# Side-chain edits in a minibinder against xanthine dehydrogenase/oxidase

The target is the FAD-binding PCMH-type domain of bovine xanthine dehydrogenase/oxidase.

Target sequence: FEGERVTWIQASTLKELLDLKAQHPEAKLVVGNTEIGIEMKFKNQLFPMIICPAWIPELNAVEHGPEGISFGAACALSSVEKTLLEAVAKLPTQKTEVFRGVLEQLRWFAGKQVKSVASLGGNIITASPISDLNPVFMASGTKLTIVSRGTRRTVPMDHTFFPSYRKTLLGPEEILLSIEIPYSRE

Starting binder sequence: MTRREFRRNLRNLFPMIARWEPDASEEFLRRFREARRRFEALPDDSSFRERLRAFRRYLEAARRSQ

The two are predicted to dock like this:
């Protein structure tokens, strides 16, 4: 009976995902087997629609840019960790202080298995004030790219993005596309 | 991001985190003030890592008070 009350859709392209969120703003995005975004609270309620975006290329991209390294929101925390370790090994120390701060916070996470199934975007959107990563992201000037059908905006991750406990400024038709972790400098 | 900017931004998180905690206990507030005092005592040229470690000590103490 479980499947009859929940509709699962696998979105294969970013356009398909954004169209689905526009048509079904209540739909939840699920990345990984055990997590459903920031609203996985079963209090005698069924989620009417779940969208699985894990195979969308833009949500898994890792891009090295002039200002920092950008990660798609579906990237596993283990992939973020690996990328940052490689960057620390290759780049001058003064450019990697933020990366080393994120890496230190990742050591607080429960075992390696949690990091391999938890997504960067899902962790951020949980919006916990004692979370392992959000304080470092907020302090470091991390930027978020947010998209909906027809809009794209980049905002800093700061207190305006987290108006209250477990709340974000994401609109109902918006998704978190990517997160840019900046280089440090003198 | 410079060290000065990181220090300023991390310092500004202390009052924001206090507002995020829904029902801050007296134990939490006491540990929060102690951690903030220690954070503010760091030298002006402390690294990201040193400041983050001082900040993390506060988060760890807050978790234990729950």
């Amino acid at each position: 009976f479980e499947g009859e009350r929940v509709t699962w859709i696998q979105a294969s392209t970013l356009k398909e995902l954004l169209d689905l969120k526009a048509q079904h703003p209540e739909a939840k995005l699920v990345v990984g087997n055990t997590e459903i975004g920031i609203e996985m609270k079963f209090k005698n309620q069924l989620f009417p629609m779940i969208i699985c975006p894990a195979w969308i290329p833009e949500l898994n991209a890792v891009e090295h840019g002039p200002e920092g390294i950008s990660f798609g929101a579906a990237c596993a925390l283990s992939s973020v960790e690996k990328t940052l370790l490689e960057a620390v090994a290759k780049l001058p120390t003064q450019k990697t202080e933020v990366f080393r701060g994120v890496l230190e916070q990742l050591r607080w996470f429960a075992g390696k298995q949690v990091k391999s199934v938890a997504s960067l975007g899902g962790n951020i959107i949980t919006a916990s004030p004692i979370s392992d990563l959000n304080p470092v992201f907020m302090a470091s000037g991390t930027k978020l790219t947010i998209v909906s059908r027809g809009t794209r905006r980049t905002v800093p991750m700061d207190h305006t993005f987290f108006p209250s406990y477990r709340k974000t400024l994401l609109g109902p038709e918006e998704i978190l596309l990517s997160i840019e972790i900046p280089y440090s400098r003198e | 991001m410079t060290r000065r900017e990181f220090r300023r931004n991390l310092r500004n998180l202390f009052p924001m985190i206090a507002r995020w905690e829904p029902d801050a206990s007296e134990e939490f507030l006491r540990r929060f003030r102690e951690a903030r005092r220690r954070f503010e005592a760091l030298p002006d040229d402390s690294s990201f890592r040193e400041r983050l470690r001082a900040f993390r000590r506060y988060l760890e103490a807050a978790r234990r008070s729950q």

Every structure and binding outcome described here comes from prediction, and none from measurement.

## M1E and W20R

Changing the binder's M to E at position 1 and W to R at position 20 has a negative predicted effect relative to the starting design, which is retained. Originally, M1 lies against target V98 and S140, and W20, in helix 1, covers target P129 and F162. Both edits bring charge to largely nonpolar contacts, a plausible cost, but the variant cannot be placed reliably on the target.

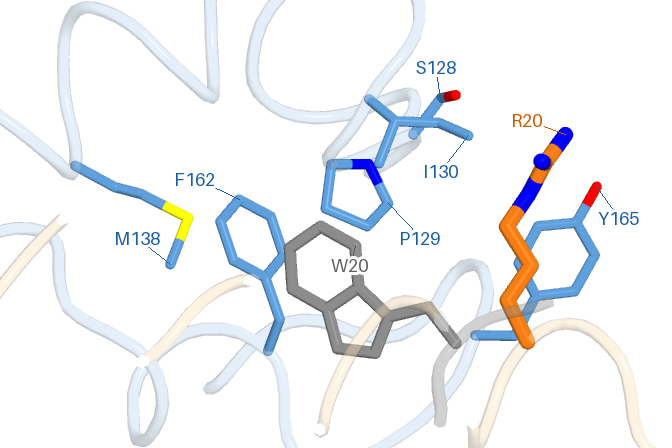
W to R at position 20 near target P129, F162 and Y165, with the old side chain gray, the new one orange and target residues blue. Only one of the repeated predictions is pictured each time, with dashes for its possible hydrogen bonds; only those that persist from model to model count as bonds in the text.

## L10K, M16L, R49Y and R56N

The edits L to K at position 10, M to L at position 16, R to Y at position 49 and R to N at position 56 are together expected to hurt, and none is kept. In the starting design, L10 touches target A139, M16 meets target M138 and H159, and R56 forms a salt bridge with target E104, while R49 only grazes the surface. Burying a lysine beside the target's alanine may be unfavorable, although the new contacts are too uncertain to tell.

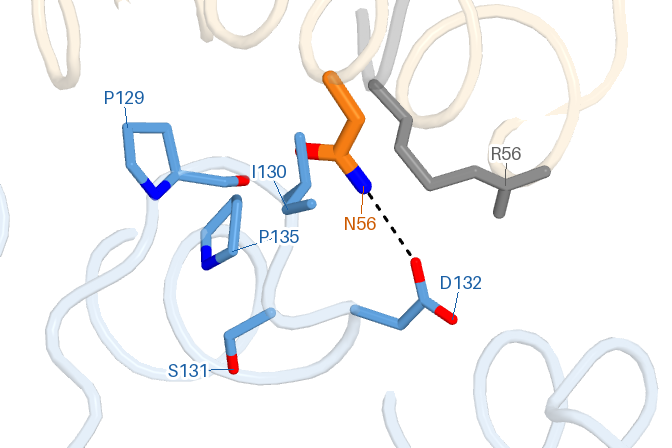
R to N at position 56 near target I130 and D132, with the old binder superimposed on the new pose.

## N9A and F48R

With N to A at position 9 and F to R at position 48, the predicted effect is strongly negative, so the starting design stays. Binder N9 hydrogen-bonds to the backbone of target A139, and F48, in helix 3, rests on target E97 and V98. Alanine cannot make that side-chain bond, and arginine is a poor partner for valine. Either could matter, since no dependable bound arrangement emerges.

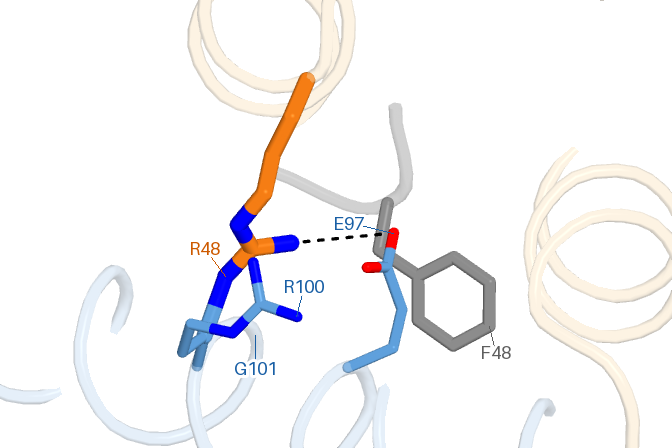
F to R at position 48 near target E97, R100 and G101, with the old binder overlaid on the new pose.

## F6W and L52S

Combining F to W at position 6 with L to S at position 52 leaves predicted binding about the same, and the pair is not adopted. Where F6 touches target A139, W6 also reaches V98, G101, V136 and S140. Binder S52 gives up the leucine's contact with target V136 but hydrogen-bonds to Q105. The larger ring may compensate by covering surface that the leucine vacates.

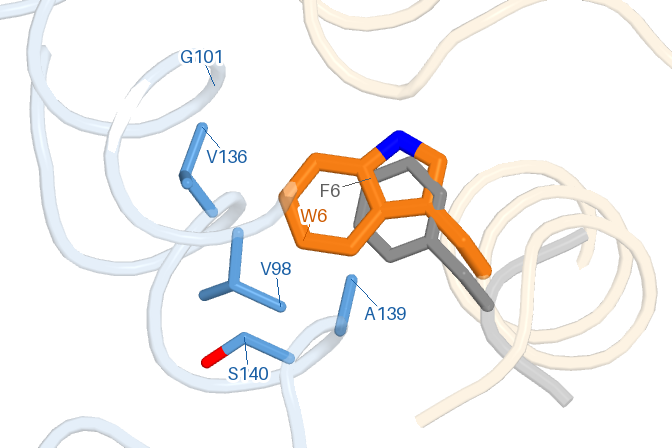
F to W at position 6 among target V98, V136, A139 and S140.

## L13W, W20F, R56N and Q66M

The predicted effect of L to W at position 13, W to F at position 20, R to N at position 56 and Q to M at position 66 is neutral, leaving the starting design in place. W13 keeps target P135 and M138 and adds a hydrogen bond to the P129 backbone. F20 exchanges target F162 for S164 and Y165, and M66 reaches target I130. These gains may be offset at binder position 56, where a hydrogen bond to target Q105 replaces the E104 salt bridge and W108 contact.

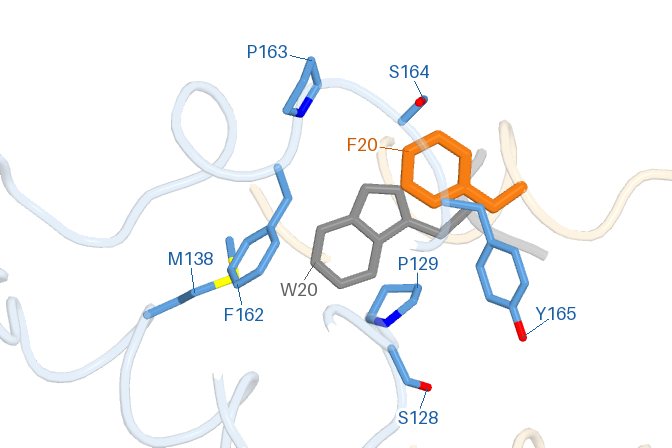
W to F at position 20 beside target P129, F162, S164 and Y165.

## M16S and F55V

Editing M to S at position 16 and F to V at position 55 is expected to hurt, and the variant is dropped. In the starting design, M16 covers target M138 and H159, and F55 covers target P135. Both replacements are smaller and probably leave this patch poorly filled, though the variant's placement is uncertain.

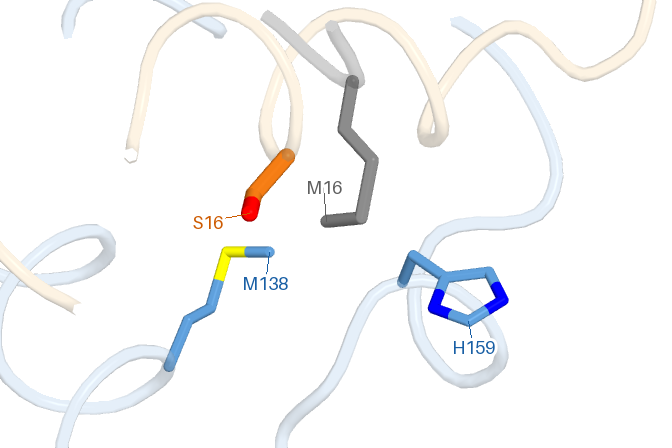
M to S at position 16 beside target M138 and H159.

## M1H, E5W, S47K and L59F

A variant with M to H at position 1, E to W at position 5, S to K at position 47 and L to F at position 59 is expected to hurt binding badly, so the starting design remains. Binder E5 and S47 originally only skim the target, whereas M1 sits on target V98 and S140 and L59 on I130. Without a trustworthy model of the new complex, the contacts cannot explain the loss.

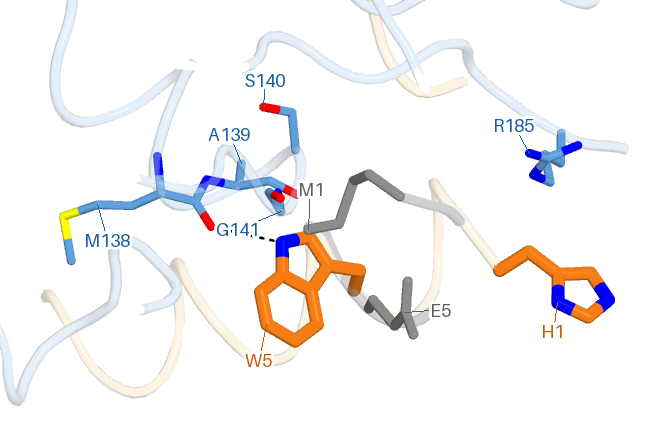
M to H at position 1 and E to W at position 5 near target S140 and R185, with the old binder overlaid on the new pose.

## M1V and S46T

For M to V at position 1 with S to T at position 46, the predicted effect is strongly positive, and this becomes the best design so far. V1 preserves the backbone hydrogen bonds to target Y183 and R185 and the contact with S140, while trading V98 for S184. Beta-branched valine favors an extended backbone, which may suit this pairing. Binder position 46 makes no lasting target contact before or after, but an indirect contribution cannot be excluded.

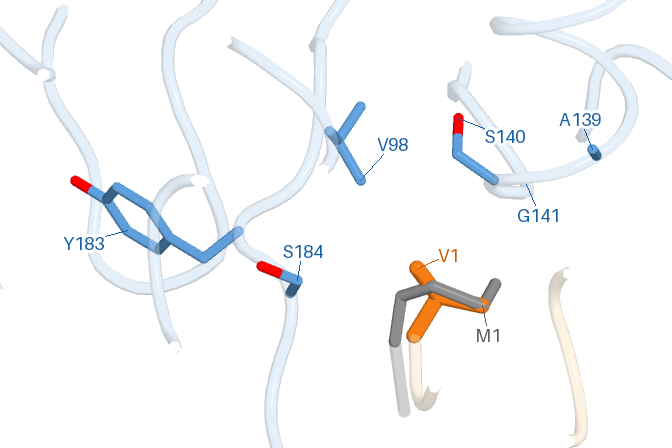
M to V at position 1 near target V98, S140, Y183 and S184.

## R11Y, L13V, W20F and R49L

Making R to Y at position 11, L to V at position 13, W to F at position 20 and R to L at position 49 brings no clear predicted change from the best design so far, and none carries forward. Binder position 11 stays off the interface, V13 loses target P135, and F20 loses target F162 and P163. L49 removes a positive charge from beside target R100 and R107, so reduced repulsion may balance reduced packing.

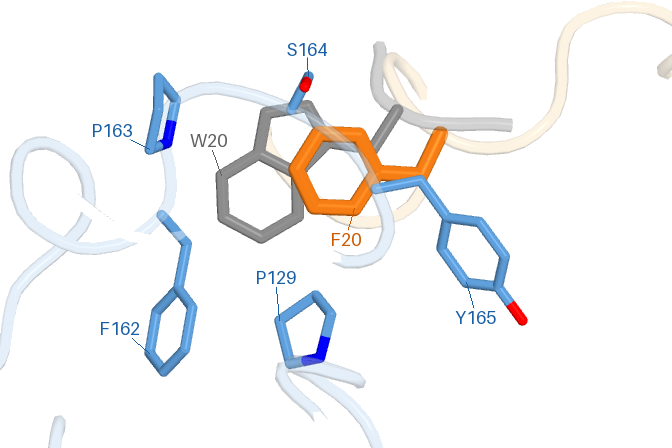
W to F at position 20 with target P129 and F162 through Y165.

## W20L and R49E

Pairing W to L at position 20 with R to E at position 49 is also predicted to be neutral, and the pair is set aside. Of the tryptophan's partners, L20 retains only target P129. E49 turns repulsion from target R100 into a salt bridge, but lies near the like-charged target E104. This mixed patch seems to offer either charge both a partner and a penalty.

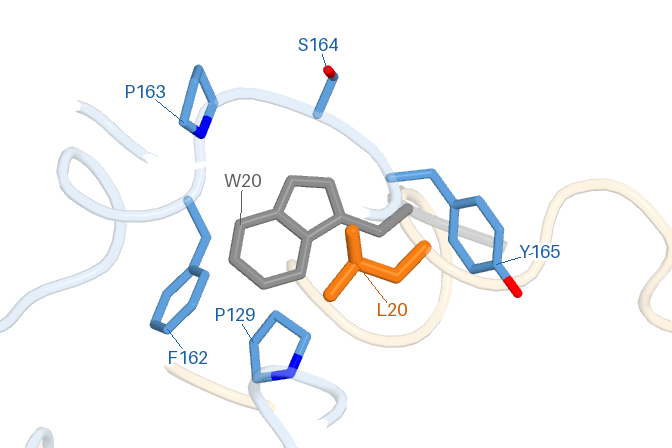
W to L at position 20 near target P129, F162 and Y165.

## W20F, S47T, F48I and R49L

Together, W to F at position 20, S to T at position 47, F to I at position 48 and R to L at position 49 are expected to help, and all enter the best design so far. Target E97 now takes hydrogen bonds from the binder's T47 and the backbones of I48 and L49. A carboxylate suits the start of a helix, here helix 3, where backbone NH groups lack partners. L49 touches target R100 without repulsion, and F20 gains target I130 while losing F162 and P163. The edits at 20 and 49 also appear in a neutral variant, hinting that 47 and 48 matter, but none is isolated.

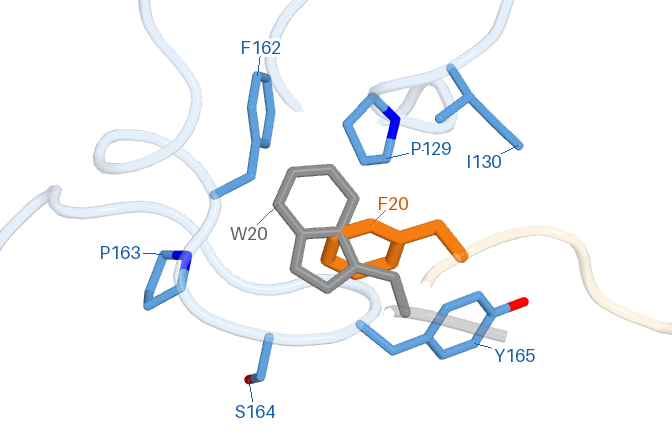
W to F at position 20 near target P129, I130, S164 and Y165.

## L13V and E21F

Changing L to V at position 13 and E to F at position 21 has a negative predicted effect, and neither edit is kept. The shorter V13 holds target M138 but loses P135. F21 touches target I130, as the glutamate does, while binder F20 loses that contact. Looser packing along helix 1 is a possible cause.

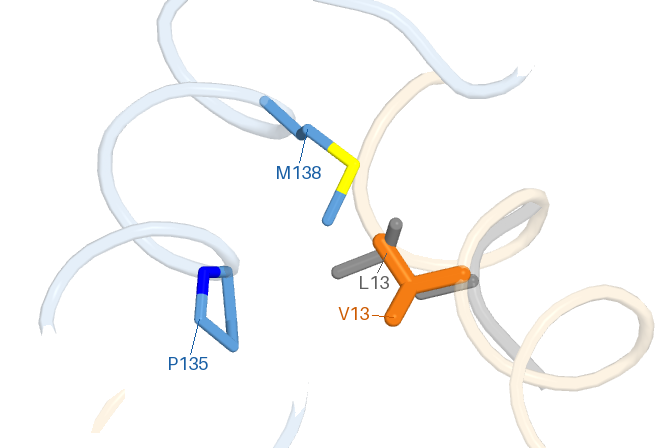
L to V at position 13 beside target P135 and M138.

## R19N and L52W

The predicted effect of R to N at position 19 and L to W at position 52 is positive, and both join the best design so far. N19 gives up a hydrogen bond to the backbone of target P163. Where L52 touches target G101 and V136, W52 spans Q105, P135 and V136. The broad indole bridging two target helices is the likelier source of the gain, although the edits are only tested together.

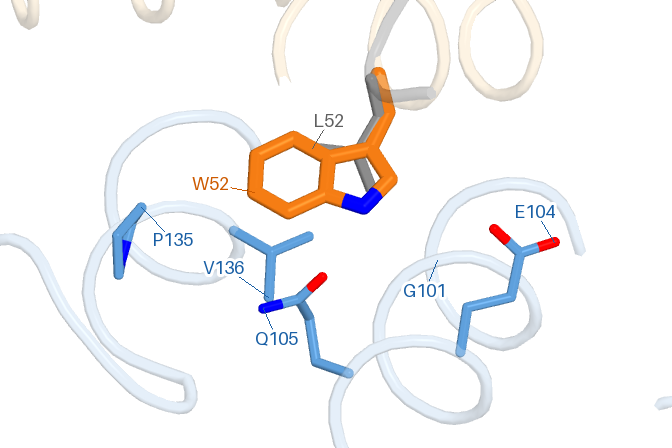
L to W at position 52 among target G101, Q105, P135 and V136.

## F6Y, T47Y, L49Y and R56H

Introducing F to Y at position 6, T to Y at position 47, L to Y at position 49 and R to H at position 56 is expected to hurt greatly, and the variant is discarded. The binder shifts on the target. Y6 touches more surface and H56 hydrogen-bonds to target I130 and D132, but positions 47 and 49 lose their bonds to target E97. Position 56 also loses its salt bridge to target E104, and V1 its pairing with target Y183. The new contacts apparently cannot replace these anchors.

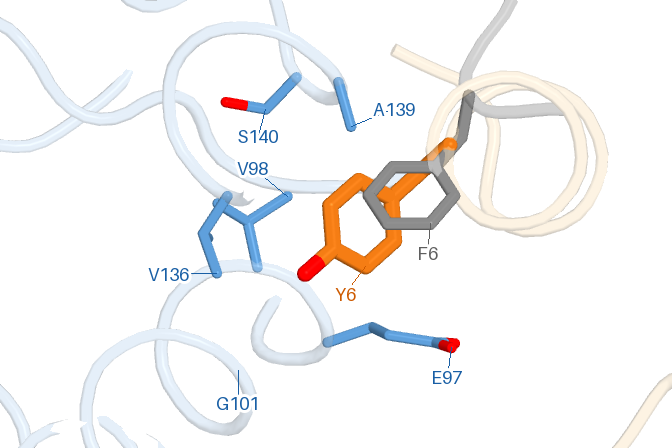
F to Y at position 6 among target E97, V98, V136 and A139.

## L13V and E21F with N19 and W52 present

Applied to the best design so far, L to V at position 13 and E to F at position 21 again have a negative predicted effect and are dropped. V13 again loses target P135, and F21 touches target I130 while binder F20 lets go of it. Binder M16 also loses target F162. Since V13 occurs in a neutral variant too, the cost may depend on its accompanying edits.

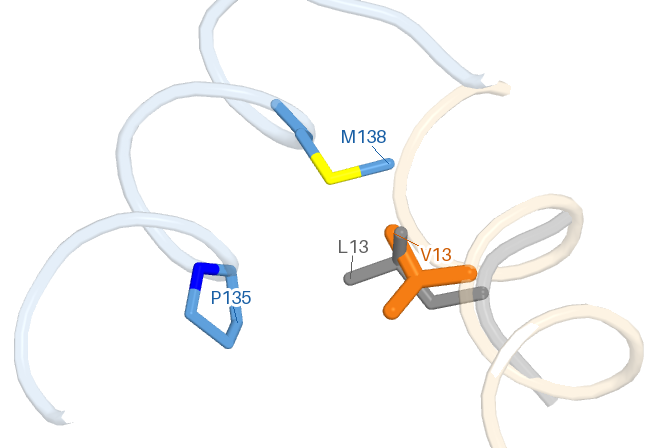
L to V at position 13 with target P135 and M138.

## The final design and what the target favors

The best design overall carries the new residues V1, N19, F20, T46, T47, I48, L49 and W52, and is predicted to bind far better than the start, with a confidently modelled interface.

Final binder sequence: VTRREFRRNLRNLFPMIANFEPDASEEFLRRFREARRRFEALPDDTTILERWRAFRRYLEAARRSQ

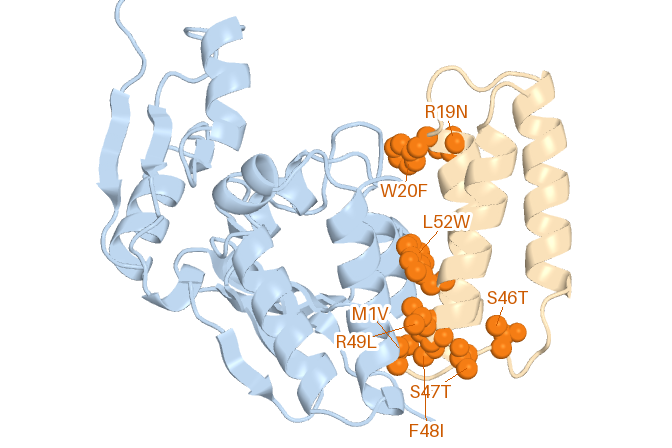
The final complex, with the target pale blue, the binder pale orange and side chains that differ from the start as orange spheres.

The predictions favor a nonpolar binder face, in which F6 and L10 cover target A139, L13 and M16 cover M138, and a large ring at position 52 covers P135 and V136. Binder position 20 accepts W, F or L against target P129.

Polar anchors surround this face. The favored design has valine at position 1, its backbone paired with target Y183 and R185, and N9 bonded to target A139. Its T47 and aliphatic I48 and L49 present the start of helix 3 to target E97, while R53 and R56 pair with target E104.

The predictions disfavor variants that put charge at binder positions 1, 10, 20 or 48, shrink 16 and 55 together, combine V13 with F21, or place tyrosines at 47 and 49. Each of these cautions rests on edits made in combination.